A nanobody against an M15 family peptidase, edit by edit

The starting design is a 123-residue nanobody that lies across a helix of its target, an M15 family peptidase, and extends its CDR3 loop over the neighbouring strands and loops. None of these binders has been made or tested, so structures and outcomes alike are computed.

Target sequence: MPNLTERDMLRLATCDVRWQMLLPKIAEKMWLMVIGGHRNEEKQNEAFRNGLTQVRWPNSKHNLEPSLAVDLAPLPLDWKNTRHFFELAAHVWAESLKNDVSVIWGGSFSFGDYGHFELR

Starting design: QVQLQESGGGLVQAGGSLRLSCTTSGRTSDIGFFSWFRQAPGEEREFVGAIFRKIGITYYADSVKGRFTISRDNAKNTFYLQMNSLKTEDTAVYYCAAVVVDPRNPYNQEFYWGQGTQVTVSS

In silico complex, binder last:
Amino acid sequence: MPNLTERDMLRLATCDVRWQMLLPKIAEKMWLMVIGGHRNEEKQNEAFRNGLTQVRWPNSKHNLEPSLAVDLAPLPLDWKNTRHFFELAAHVWAESLKNDVSVIWGGSFSFGDYGHFELR
Amino acid sequence: QVQLQESGGGLVQAGGSLRLSCTTSGRTSDIGFFSWFRQAPGEEREFVGAIFRKIGITYYADSVKGRFTISRDNAKNTFYLQMNSLKTEDTAVYYCAAVVVDPRNPYNQEFYWGQGTQVTVSS
Repeated sequence: MPNLTERDMLRLATCDVRWQMLLPKIAEKMWLMVIGGHRNEEKQNEAFRNGLTQVRWPNSKHNLEPSLAVDLAPLPLDWKNTRHFFELAAHVWAESLKNDVSVIWGGSFSFGDYGHFELR
Repeated sequence: QVQLQESGGGLVQAGGSLRLSCTTSGRTSDIGFFSWFRQAPGEEREFVGAIFRKIGITYYADSVKGRFTISRDNAKNTFYLQMNSLKTEDTAVYYCAAVVVDPRNPYNQEFYWGQGTQVTVSS
């Protein structure tokens, strides 16, 4: 399986060290991309306006430095393939449980943010 | 708020079968993700398989695919691991684990572990 790309690693570097520890291990189990980590005020409010988040800056875990949140997608990318996102979530939770890291998955929200994960 | 207790471990000959149980209590209706892990002496804890409760989708590590099956009995609040075609390398302490999601506040997701049950596969 391919490891994280250079772009994935740059995005991951904006995230908490726990994500930096977990994500390479998860990427050994399944092909995924890192969509985003830290979001500044402009990016957060743009995401809110476009319906991609339910919160405005500075109220998202993505707004922290380093970010406590990460957005992921399974590859090959298909936003309609919710089963593939459930597979991704299973690998994230399995690795987080193995490493005693408390992770919140956005797919559990009523809005269904299947690519969103954050640390408690 | 959730207790997990494994049972059904023991000694079994290679090629044999064994079924593990994980009895759950407390906020069992709020378990969203249930999994089995194992740990051999001197090794890191290894993922075995998992089930998403609401949709019934299961996932397995490559080392156990086709030999192990996760199932559940909601009436008994029990999850199972059916282990077939056992090999000596399957020898380990087996743990169940659960992620509980608060239905009133899905941002409240908590991890719980069982205590483990020993499986020993002899040649």

Numbering runs sequentially along each chain and follows no antibody scheme. The binder's Phe33, Phe52 and Tyr59 cover the target helix from Phe86 to Leu97. Framework residues Phe37, Phe47 and Trp113 rest near its end, where binder Glu44 forms a salt bridge with target Lys98. In CDR3, Gln109 and Phe111 meet the target around Ser102 to Trp105.

The first step is Phe52Tyr in CDR2, where the original ring touches target Phe86, Ala89, Ala90, Trp93 and Trp105. Swap in tyrosine and the design ends up a weaker predicted binder. Tyr52 keeps only Phe86 and Trp105, and binder Tyr59 loses its hydrogen bonds to the target backbone. The added hydroxyl probably fits this nonpolar hollow poorly and shifts the loop. The start remains the running best.

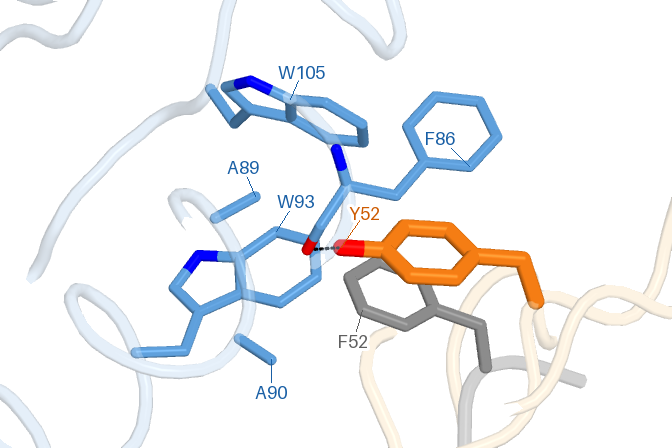
Phe52Tyr, with the old side chain in gray, the new one in orange, and target Phe86, Ala89, Ala90, Trp93 and Trp105 in blue. Dashes in these pictures mark polar contacts in a single prediction; only those that persist from model to model count as bonds in the text.

Phe33Val changes a CDR1 ring that rests on target Ala90, Trp93 and Leu97. Owing to this edit, the modelled complex weakens greatly. No reliable pose emerges, so the new contacts are unknown, but valine is plausibly too short to span that stretch of helix. Phe33 stays.

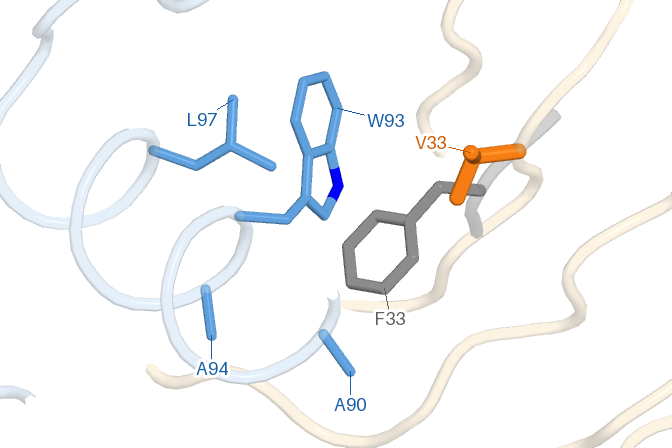
Phe33Val beside target Ala90, Trp93, Ala94 and Leu97.

The next step combines Gln109Glu, Glu110Trp and Phe111Met. Binder Gln109 touches target Ile104 and hydrogen-bonds with Arg120 and the Trp105 backbone, Glu110 grazes target Arg120, and Phe111 lies against target Trp93, Ser96, Leu97 and Ser102. Against the running best, this variant loses heavily on predicted affinity and is dropped. Its placement is uncertain. Glutamate lacks glutamine's side-chain hydrogen-bond donor and methionine lacks a flat ring, but no single edit can be blamed.

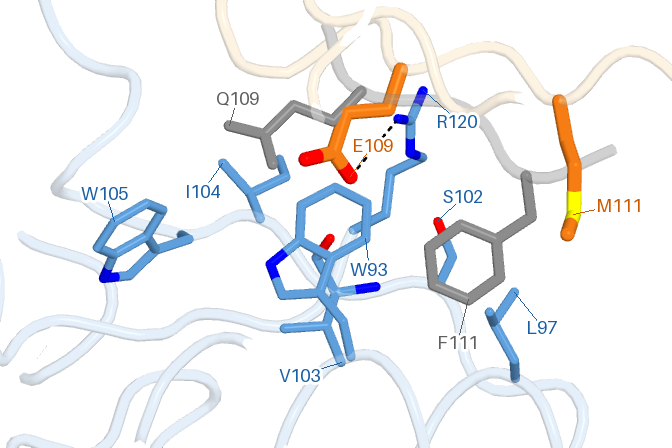
Gln109Glu and Phe111Met among target Trp93, Leu97, Ser102, Ile104, Trp105 and Arg120.

Tyr107Arg replaces a CDR3 ring that leans on target Phe109. Swap in arginine and the design ends up a stronger predicted binder, becoming the running best. Arg107 keeps the Phe109 contact and adds a salt bridge to target Glu118. Reaching Glu118 probably helps, though this step cannot separate the effect of charge from that of fit.

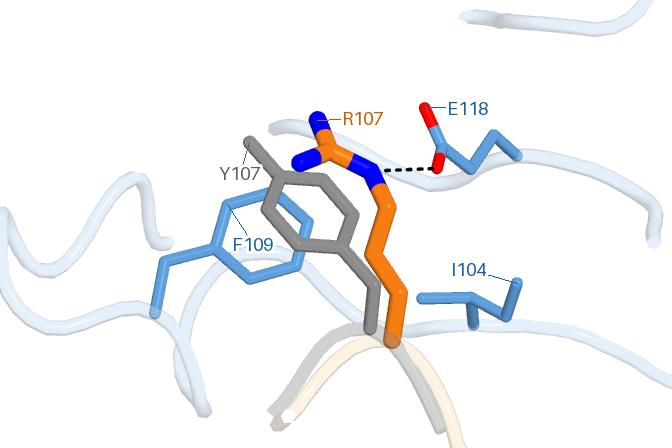
Tyr107Arg with target Ile104, Phe109 and Glu118.

Gly32Phe puts a side chain at a CDR1 position that has no lasting contact with the target. Owing to this edit, the computed complex strengthens greatly, and Phe32 is carried forward alongside Arg107. The new ring settles against target Trp93, Trp105 and Ser108. The likely benefit is that it covers nonpolar surface that glycine leaves open.

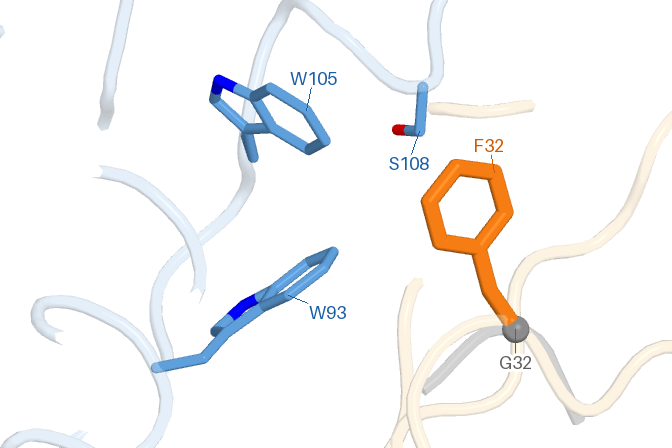
Gly32Phe with target Trp93, Trp105 and Ser108.

Ala97Leu enlarges a binder residue at the base of CDR3 that touches the target's own Leu97. Against the running best, the variant loses on predicted affinity, so alanine stays. The new leucine keeps that contact and binder Glu44 gains packing against target Lys98, but binder Phe33 parts from target Leu97 and binder Phe111 from target Ser96. The extra bulk seems to crowd its neighbours.

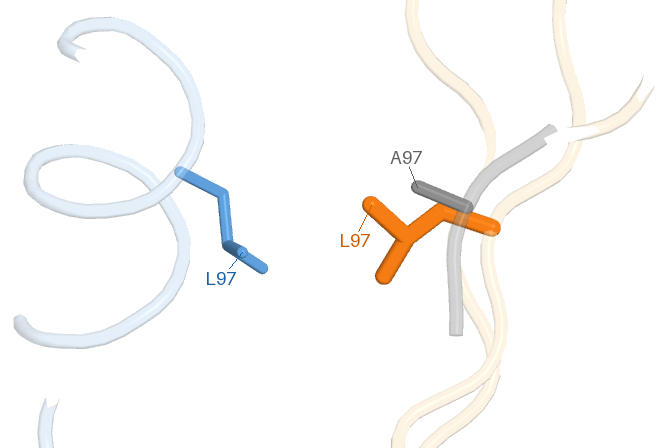
The binder edit Ala97Leu next to target Leu97.

Phe32Asn, Phe52Tyr and Tyr59His come together. Binder Phe32 covers target Trp93, Trp105 and Ser108, while Phe52 covers target Phe86, Ala89, Ala90 and Trp93. Binder Tyr59 touches target Phe86, Glu87 and Ala90 and hydrogen-bonds to the backbone of Arg83 and Glu87. Swap in all three and the design ends up a far weaker predicted binder, so none is kept. Each new residue finds a hydrogen bond on the target: Asn32 to Ser108, Tyr52 to the Gly107 backbone and His59 to Glu87. Yet positions 32 and 52 both let go of target Trp93, which suggests that these polar contacts cannot repay the lost packing.

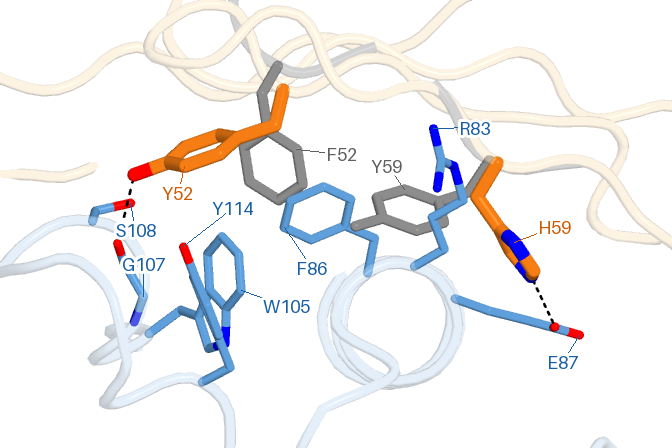
Phe52Tyr and Tyr59His, with the old binder laid onto the new pose, near target Arg83, Phe86, Glu87, Trp105 and Gly107.

Pro106Thr alters a CDR3 residue resting on target Phe109. With this edit, the modelled complex holds about as well as before, and proline stays. Threonine touches the same residue, so the contact apparently does not need proline's rigid ring.

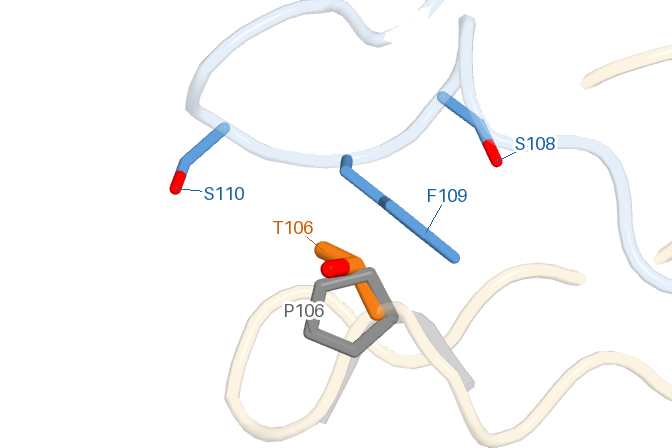
Pro106Thr beside target Ser108, Phe109 and Ser110.

Another step joins Phe32Trp, Ile57Glu and Phe111Trp. Both binder phenylalanines have target Trp93 among their partners, and Ile57 touches target Arg83. Against the running best, the variant loses on computed affinity and is set aside. Glu57 gains a salt bridge to Arg83, but neither new tryptophan rests on target Trp93, and Trp111 retains only target Leu97. Binder Tyr59 also loses part of its hold. The larger rings may fit poorly, although the edits cannot be judged separately.

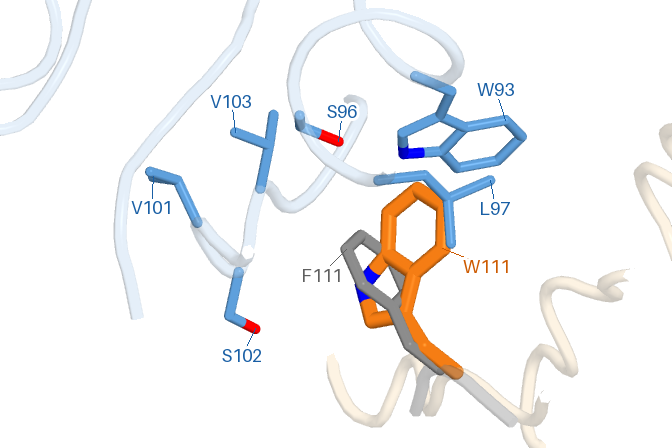
Phe111Trp with target Trp93, Ser96, Leu97 and Val101 to Val103.

Phe111Tyr adds a hydroxyl to the ring lying against target Trp93, Ser96, Leu97 and Ser102. Swap it in and the design is expected to bind much like the running best, which keeps Phe111. Tyrosine preserves the packing and hydrogen-bonds to target Ser96 and the backbone of Val101 and Val103. Those bonds may only offset the cost of taking the hydroxyl out of water.

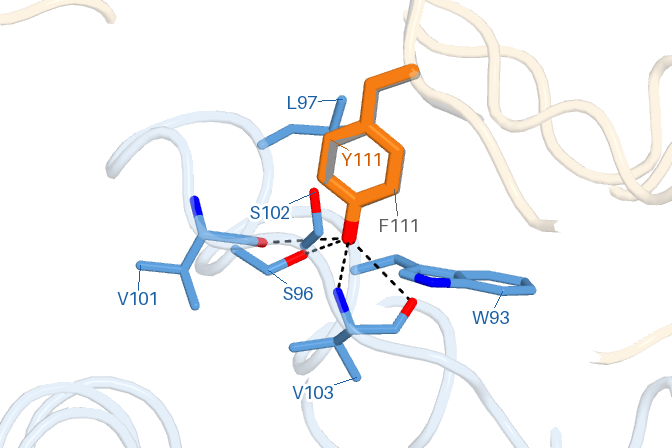
Phe111Tyr with target Trp93, Ser96, Leu97 and Val101 to Val103.

Arg107Phe removes the charge from a residue that now touches target Phe109 and Glu118 and forms a salt bridge with the latter. After this edit, the predicted complex stays about as firm as before, and arginine is retained. Phenylalanine touches both residues without a salt bridge. Fit therefore seems to matter more than charge, since arginine and phenylalanine both reach Glu118 and the starting tyrosine does not.

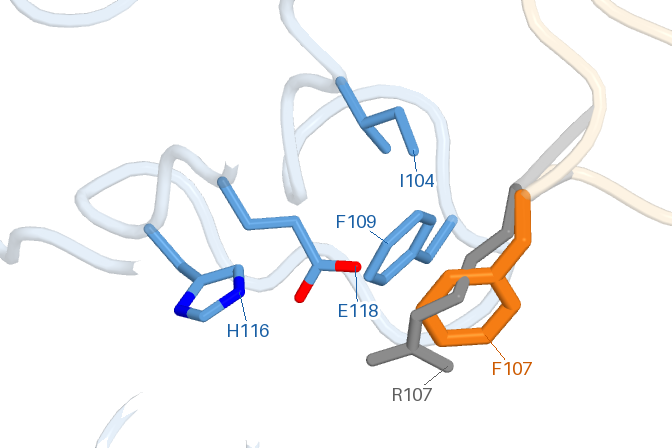
Arg107Phe among target Ile104, Phe109, His116 and Glu118.

Phe33Gly strips away the ring spanning target Ala90, Trp93 and Leu97. Against the running best, the variant loses by a wide margin on predicted affinity and is discarded. Glycine only brushes Trp93. Binder Phe47 picks up target Ala90, but binder Tyr59, Ala97 and Phe111 all give up contacts. Together with the valine result, this suggests that the ring both fills space and steadies its neighbours.

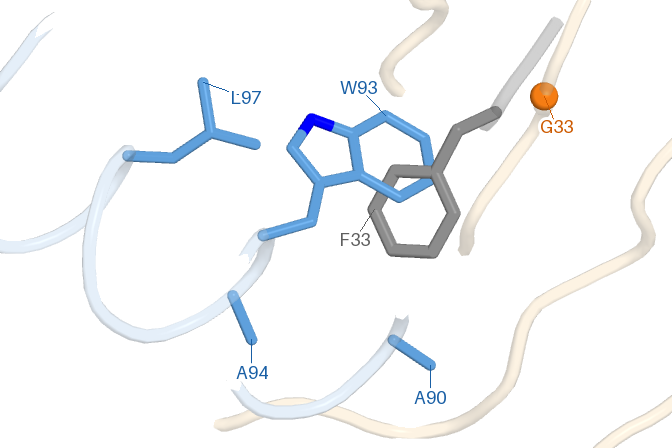
Phe33Gly beside target Ala90, Trp93, Ala94 and Leu97.

Ile55Val shortens a CDR2 side chain that touches target Phe86. Swap in valine and the design is predicted to bind about like the running best, so Ile55 stays. Valine still reaches Phe86, and binder Ile57 now does too, perhaps making up for the missing carbon.

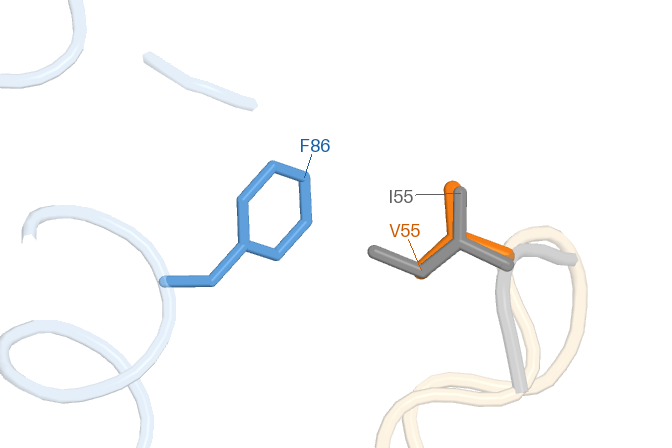
Ile55Val next to target Phe86.

Ser35Arg and Phe52Met are then tried together with Ile55Val. Binder Ser35 scarcely reaches target Leu97, Phe52 sits among target Phe86, Ala89, Ala90 and Trp93, and Ile55 touches Phe86. Owing to these edits, the modelled complex weakens sharply, and they are left behind. There is no trustworthy pose to inspect. Since Ile55Val is tolerated alone, the likelier causes are a long, charged arginine near a nonpolar surface, the loss of the ring, or both.

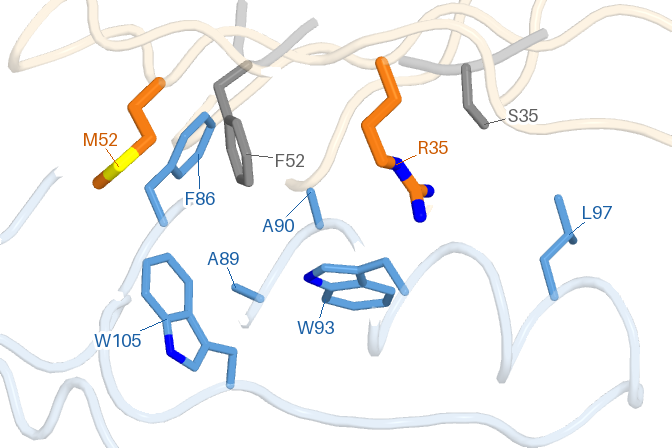
Phe52Met and Ser35Arg with target Phe86, Ala89, Ala90, Trp93, Leu97 and Trp105.

Phe32Thr puts a small, branched residue in place of the ring covering target Trp93, Trp105 and Ser108. Against the running best, the variant roughly ties on predicted affinity, and Phe32 stays. Threonine touches only Trp93, so that contact may be the main advantage over glycine. Asparagine and tryptophan both miss it, which fits this reading, though each comes with other edits.

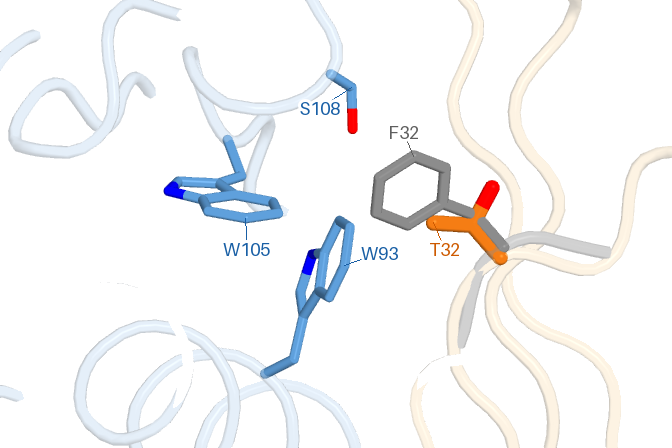
Phe32Thr with target Trp93, Trp105 and Ser108.

Phe34Leu, Tyr59Met and Glu110Pro make up the next step. Binder Phe34 has no stable target contact, and Glu110 grazes target Arg120. Binder Tyr59 lies on target Phe86, Glu87 and Ala90, hydrogen-bonded to the helix backbone. Swap in the three and the design ends up a stronger predicted binder and the new running best. Met59 gives up the hydrogen bonds and lies along target Glu87, Ala90 and His91, while binder Ile57 gains target Phe86. Leu34 and Pro110 make no lasting target contact but could shape their loops, so the credit belongs to the set.

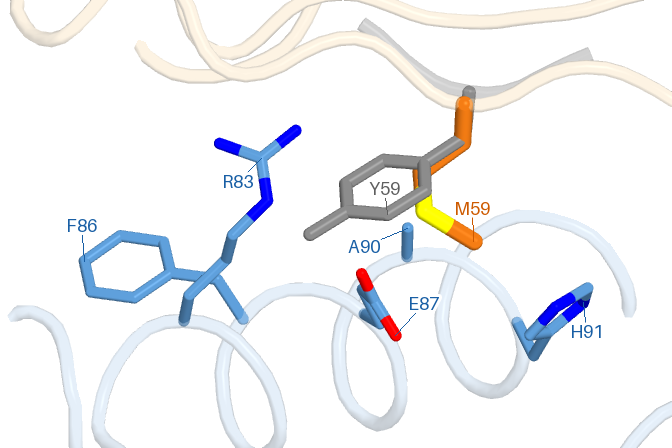
Tyr59Met with target Arg83, Phe86, Glu87, Ala90 and His91.

This design is the best overall. It carries Gly32Phe, Phe34Leu, Tyr59Met, Tyr107Arg and Glu110Pro, has a confidently modelled interface, and is predicted to bind far better than the start.

Final design: QVQLQESGGGLVQAGGSLRLSCTTSGRTSDIFFLSWFRQAPGEEREFVGAIFRKIGITMYADSVKGRFTISRDNAKNTFYLQMNSLKTEDTAVYYCAAVVVDPRNPRNQPFYWGQGTQVTVSS

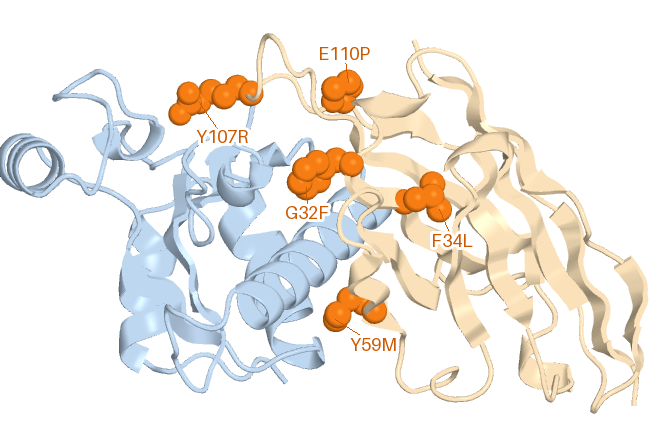
The whole final complex, with the target in pale blue, the binder in pale orange and side chains that differ from the start as orange spheres.

For this target, the predictions favor close nonpolar packing along the helix from Phe86 to Leu97, especially around Trp93. On the binder, that means phenylalanine at 33 and 52, phenylalanine or tyrosine at 111, and a side chain at 32 that reaches target Trp93, as phenylalanine and threonine do. Arginine or phenylalanine suits position 107, against target Phe109 and Glu118. Methionine at 59 is favored in company with Leu34 and Pro110, and the best design retains Gln109 and the framework contacts. Positions 55 and 106 tolerate the modest changes tried.

The predictions argue against shrinking binder position 33, adding a hydroxyl at 52 or crowding 97 with leucine. They also discourage trading packing for hydrogen bonds or salt bridges: every variant seen to lose contact with target Trp93 is predicted to bind more weakly, whatever polar contacts it gains.